# Editing a minibinder against a DUF4170 domain-containing protein

The target was a DUF4170 domain-containing protein from Alphaproteobacteria.

Target sequence: MSARYWVVGGIYTDTSFTKVADGVKETRLGPFDDYDQAKAVWRAKAMETVDDAHARFSIEKESHDEFWVIGGVYTDTNFHKLANGGEEIRTGPFKSYEAAQNEWKSRSMAAIDDAYARFRIEKL

Starting binder, the first template: SYNLSPKEEKAASGLVSIVRQEQEMAKKFGAPPPSKKEIMAAVNEIREVYGLSDSEVKLLIAAFKERIAQ

Backbone model:
């Protein structure tokens, strides 16, 4: 899982900060691999324009949230140790909870008769 | 409260605005709030933007502390 950050803004027509002045495109700086890099750039832009009430910049996070369906057949109903002695089955990534939910349902229904089979959804 | 010149008022408003924006972003992204060191760096940057004297910076800091505590 990775995240990217951007510094976005410019000079706006009013203090609602919704429409960029003079028809120019919004400024977008980035991507940055971490928040501290983006914050340093944001700070420079904010200070550069501090005397302009129509100037505003913000940080946007480009999130790559990933959902995984995880589980398998365990040794008992505590679901801690796999019966095969290996690692849990991991299926994914899914871009949405709904997509992961569909896979979870499919796996759970396929194993409906096995009391030692259990699957869960994890968000990373 | 403090009697600020127009220049000092702009400086104080700018400083409060930037610090509050940074606080909001820190909260949004689960980062630490701005440290005392970072706030003082902002004070020094504002000093340069508005050409503040040492006495004006002292007033700026006092006004900032009063306003941010609100």

All structures and binding effects described here were predicted by computation rather than measured.

## G14L

Leucine replaced Gly14 in the binder's first helix, where the glycine only grazed target Val50. The variant was dropped, with binding predicted to be worse. It had no reliable bound pose, perhaps because this close approach left no room for a bulky side chain.

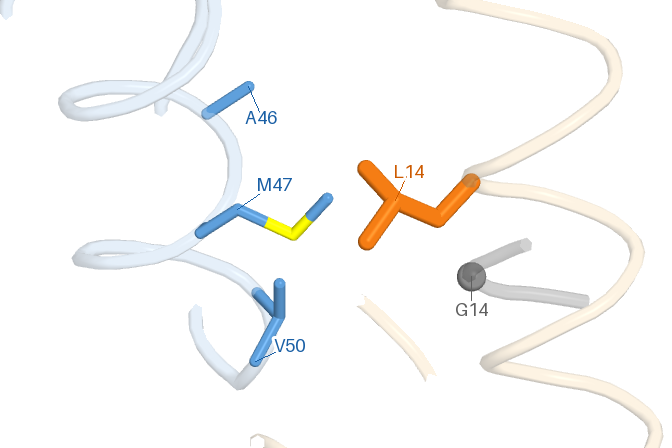
G14L near target Ala46, Met47 and Val50, with the old residue gray, the new one orange and target residues blue. Each close-up shows one of several predicted models, with close polar atoms joined by dashes; the text counts only contacts that most of the models share.

## I18L

Binder Ile18, in helix 1, lay against target Trp42, Ala46, Met47 and Val50. Changing it to leucine appeared to impair predicted binding, so isoleucine stayed. The binder's placement became uncertain. Since the two residues are isomers, this hydrophobic patch probably discriminated by shape.

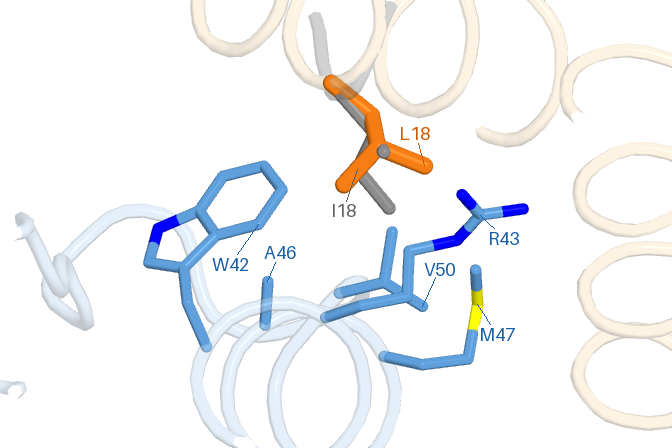
I18L with target Trp42, Arg43, Ala46, Met47 and Val50.

## E38V/Y50V

Two residues of binder helix 2 became valine: Glu38, salt-bridged to target Lys39, and Tyr50, resting on target Asp51. The binder carrying both edits was predicted to underperform the template and was set aside. No dependable pose emerged, and either edit could have been responsible.

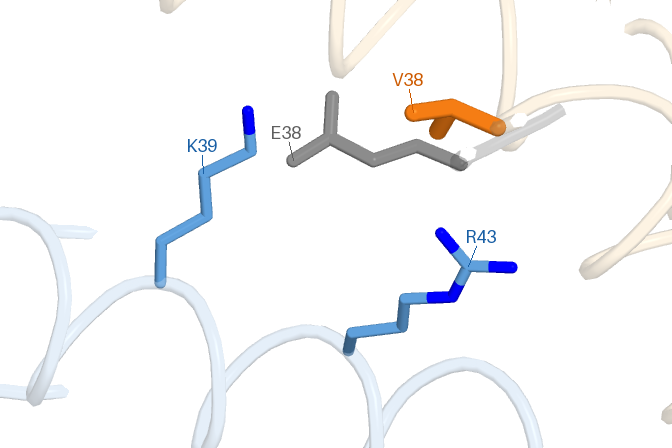
E38V with target Lys39 and Arg43.

## K10H

Histidine replaced binder Lys10, a helix 1 residue with no lasting target contact. The computed result for binding was parity with the template, which kept its lysine. Histidine, shorter and mostly uncharged, found no steady partner either.

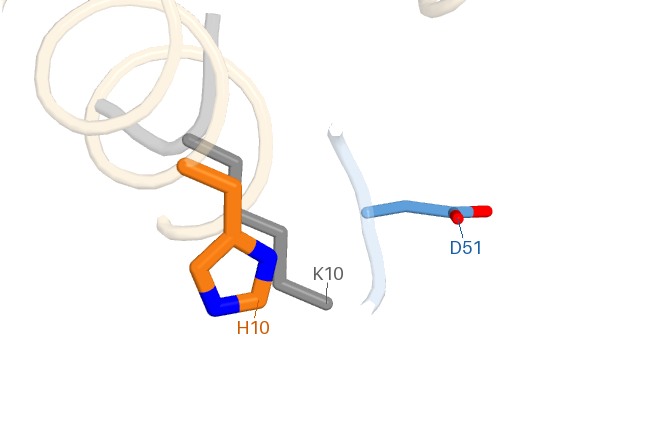
K10H with target Asp51.

## A41W

Binder Ala41, in helix 2, just brushed target Arg43. The tryptophan variant was predicted to bind worse and was discarded. It could not be placed with confidence; the large indole may have crowded the interface.

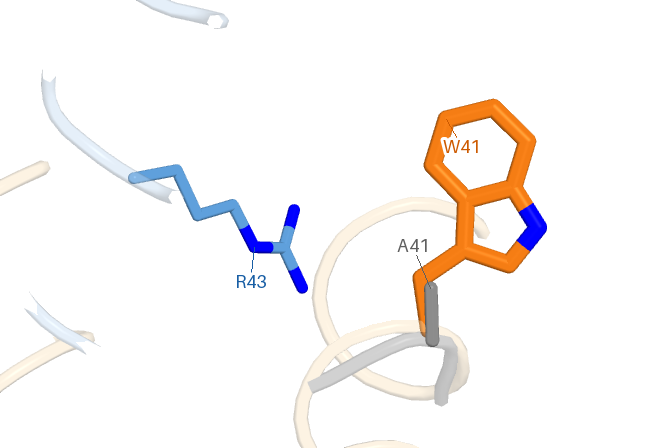
A41W with target Arg43.

## A31I

Ala31, in a binder loop, sat against target Tyr35. Isoleucine here appeared to weaken modelled binding, leaving the starting design as the template. The pose was again unreliable, possibly because a branched side chain could not fit so near the tyrosine ring.

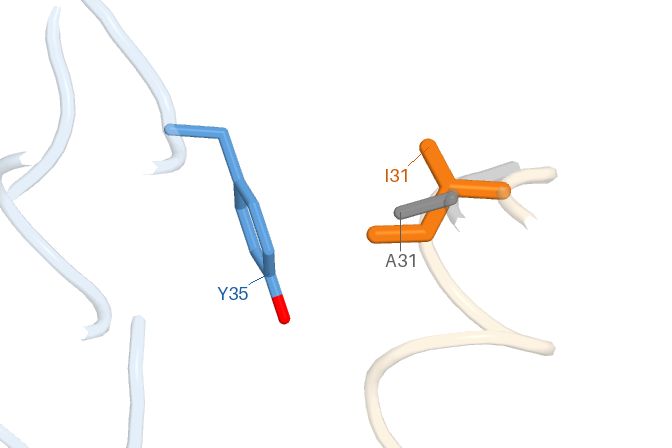
A31I with target Tyr35.

## K10R

Binder Lys10, still without a steady partner, became arginine. This binder outperformed the template in predicted binding and took its place. Arg10 formed a salt bridge with target Asp51. Its long reach and broad, charged guanidinium group probably secured a pairing that neither lysine nor histidine had held.

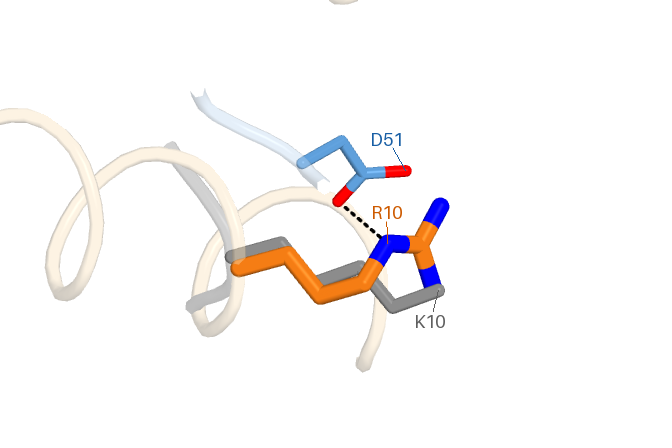
K10R with target Asp51.

## F29H

Histidine replaced Phe29, which packed from binder helix 1 against target Tyr5, Tyr35, Ile59 and Lys61. The result was a predicted gain in binding, and the edit joined the template.

His29 kept those contacts and added a hydrogen bond to the backbone of target Ile59. Nearby, binder Met25 reached target Ser58, the backbone of binder Ala26 hydrogen-bonded to target Tyr35, and binder Lys28 formed a salt bridge with target Glu60. A flat ring with polar nitrogens seemed to suit a site offering both aromatic side chains and accessible strand backbone.

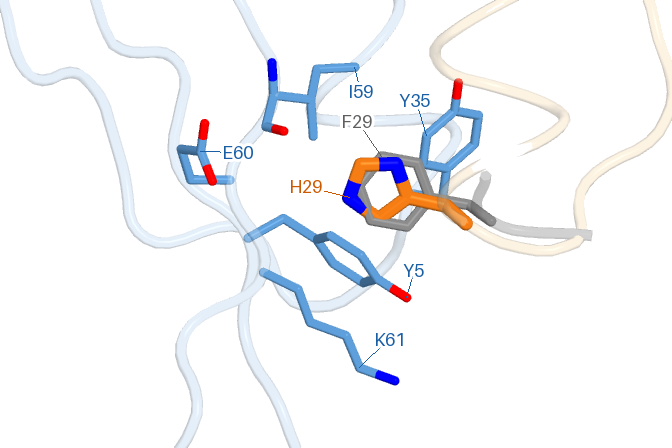
F29H with target Tyr5, Tyr35, Ile59, Glu60 and Lys61.

## S17A

Binder Ser17, in helix 1, made glancing contact with target Arg56. The alanine variant brought no predicted gain or loss, and serine stayed. Ala17 had no steady contact, binder Gln21 lost its hydrogen bond to target Arg56, and binder His29 left target Tyr5. Those losses did not explain the unchanged outcome.

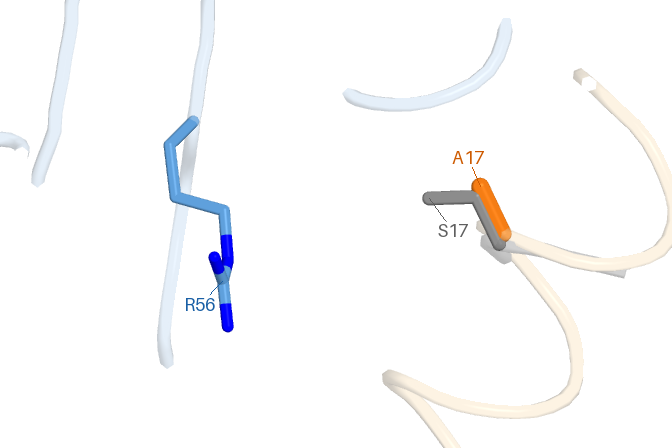
S17A with target Arg56.

## I46E

Binder Ile46, in helix 2, leaned on target Met47 and Val50. Substituting glutamate appeared to impair computed binding, and the edit was dropped. Glu46 touched only the methionine, and its charge was probably costly beside a nonpolar surface.

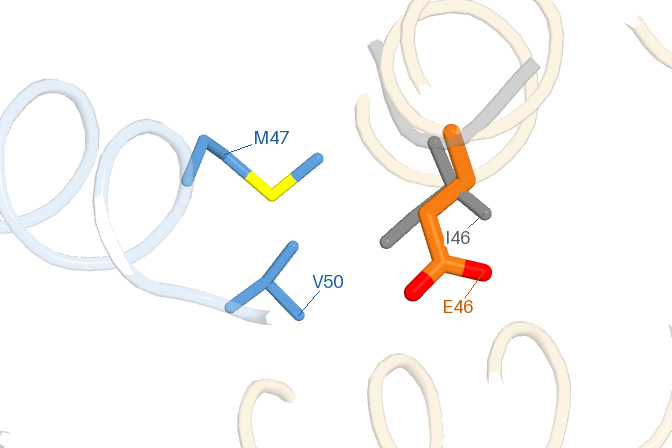
I46E with target Met47 and Val50.

## I18M

Methionine replaced binder Ile18 against target Trp42, Ala46, Met47 and Val50. This binder fell short of the template in predicted binding and was not kept.

Met18 lost the tryptophan contact. Binder Val49 gained target Met47, but binder Glu22, Ala26 and Ile46 lost their links to target Arg43, Tyr35 and Val50, respectively. Together with I18L, this suggested that isoleucine's compact, beta-branched shape helped seat the surrounding interface.

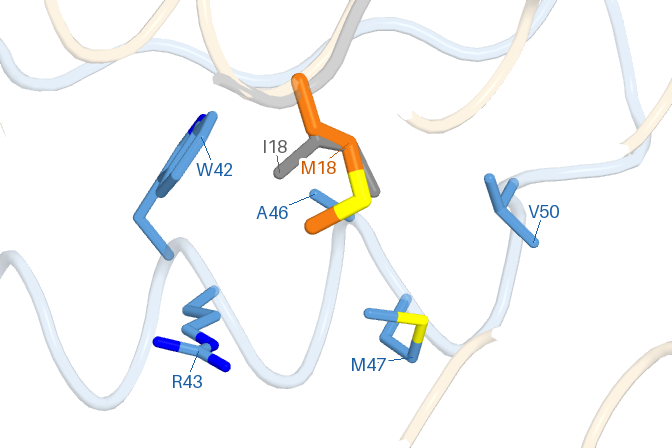
I18M with target Trp42, Arg43, Ala46, Met47 and Val50.

## E45R/V49I

In binder helix 2, Glu45 became arginine and Val49 became isoleucine. The glutamate had salt-bridged target Arg43 and touched target Met47, while the valine rested on target Val50. Predicted binding showed a gain over the template, and both edits were carried forward.

Arg45 kept the methionine contact but lost the bridge, and target Arg43 paired with binder Glu38 instead. Ile49 covered both target Met47 and Val50. Fuller hydrophobic packing or the rearranged charges may have helped, but neither edit was tried alone.

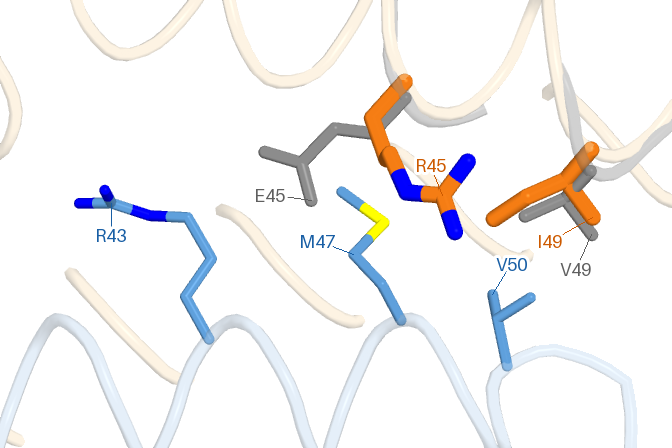
E45R/V49I with target Arg43, Met47 and Val50.

## M25L

Binder Met25, in helix 1, lay across target Trp42, Ser58 and Ile59. The leucine variant was a keeper, predicted to bind better. Leu25 had the same neighbours, while binder Lys28 gained a hydrogen bond to the backbone of target Ile59 and binder Ala26 lost its bond to target Tyr35. The less flexible leucine may have settled the helix more snugly against the strand.

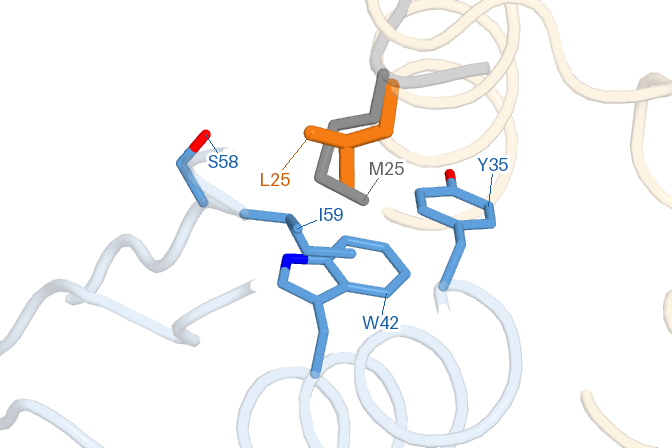
M25L with target Tyr35, Trp42, Ser58 and Ile59.

## L25F

Binder Leu25, against target Trp42, Ser58 and Ile59, next became phenylalanine. This appeared to reduce predicted binding, so leucine remained. Phe25 touched the same residues, but the hydrogen bonds switched back, with binder Ala26 regaining its bond and binder Lys28 losing its own. The ring was probably too bulky for the fit leucine allowed.

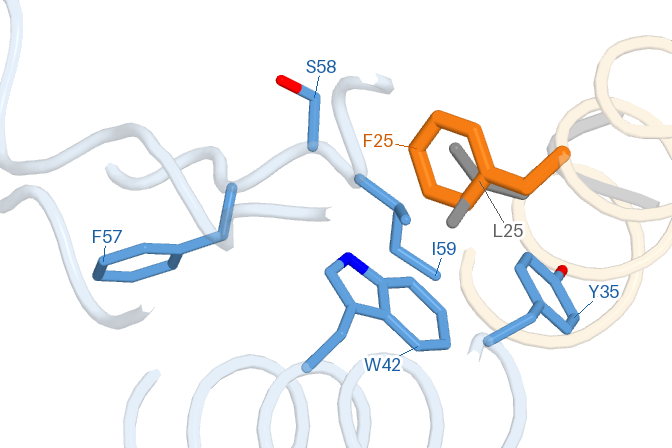
L25F with target Tyr35, Trp42, Phe57, Ser58 and Ile59.

## A69P

Proline replaced Ala69, which sat in binder helix 3 without steady target contact. This binder matched the template in modelled binding, and the edit was not adopted. Pro69 also stayed clear of the target, and a helix breaker so near the chain's end presumably disturbed little.

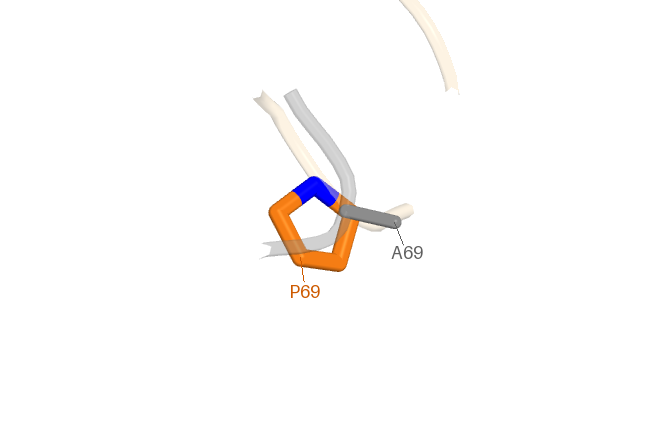
A69P, with no target residue close enough to draw.

## S17N/L25V

In binder helix 1, asparagine replaced Ser17, which skimmed target Arg56, and valine replaced Leu25, which met target Trp42, Ser58 and Ile59. The result was a large loss in predicted binding, and the template stood.

Asn17 still only grazed the arginine, while Val25 traded target Ser58 for Lys39. Binder Lys28 and Glu38 lost their salt bridges to target Glu60 and Lys39, respectively, and binder His29 left target Tyr5. The shorter valine may have shifted the helix, although the two edits' effects could not be separated.

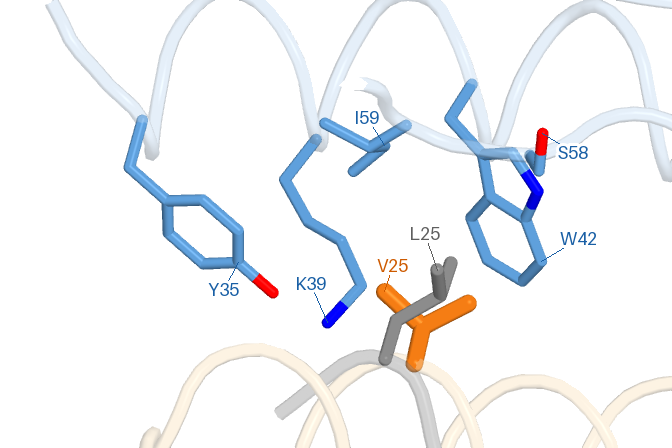
L25V with target Tyr35, Lys39, Trp42, Ser58 and Ile59.

## K10R/M25L/F29H/E45R/V49I

The best design overall carried these five edits. It had a confidently modelled interface and was predicted to bind far better than the starting binder.

Final sequence: SYNLSPKEERAASGLVSIVRQEQELAKKHGAPPPSKKEIMAAVNRIREIYGLSDSEVKLLIAAFKERIAQ

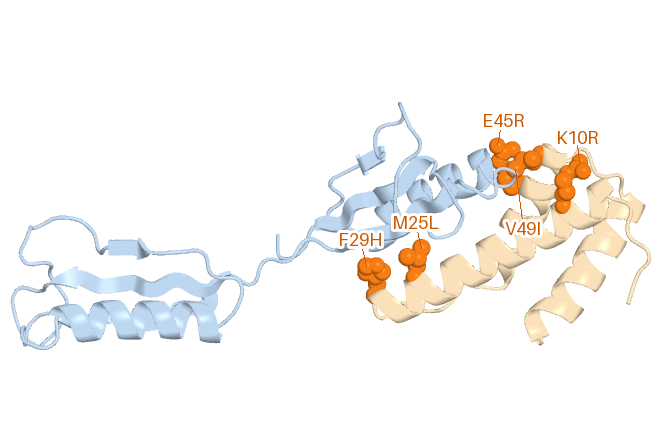
The final complex, with the target pale blue, the binder pale orange and side chains that differ from the start as orange spheres.

## What the target wanted from a binder

The predictions favored branched hydrophobic side chains over the target's Ala46, Met47 and Val50 patch, supplied by binder Ile18, Ile46 and Ile49, though the last was tried only alongside Arg45. Along the target strand around Ile59, they preferred leucine at binder position 25 and, at position 29, a histidine that could both pack and hydrogen-bond to backbone.

Complementary polar groups surrounded this core. Binder Arg10 and Tyr50 engaged target Asp51, binder Lys28 met target Glu60, and binder Gln21 hydrogen-bonded to target Arg56. Binder Glu22 and Glu38 paired with target Lys39 and Arg43. Of these binder residues, only Arg10 had its predicted benefit isolated by a single edit.

The predictions favored keeping binder positions 14, 31 and 41 small. They argued against leucine or methionine at 18, phenylalanine at 25, a negative charge at 46, and the paired edits E38V/Y50V and, most strongly, S17N/L25V.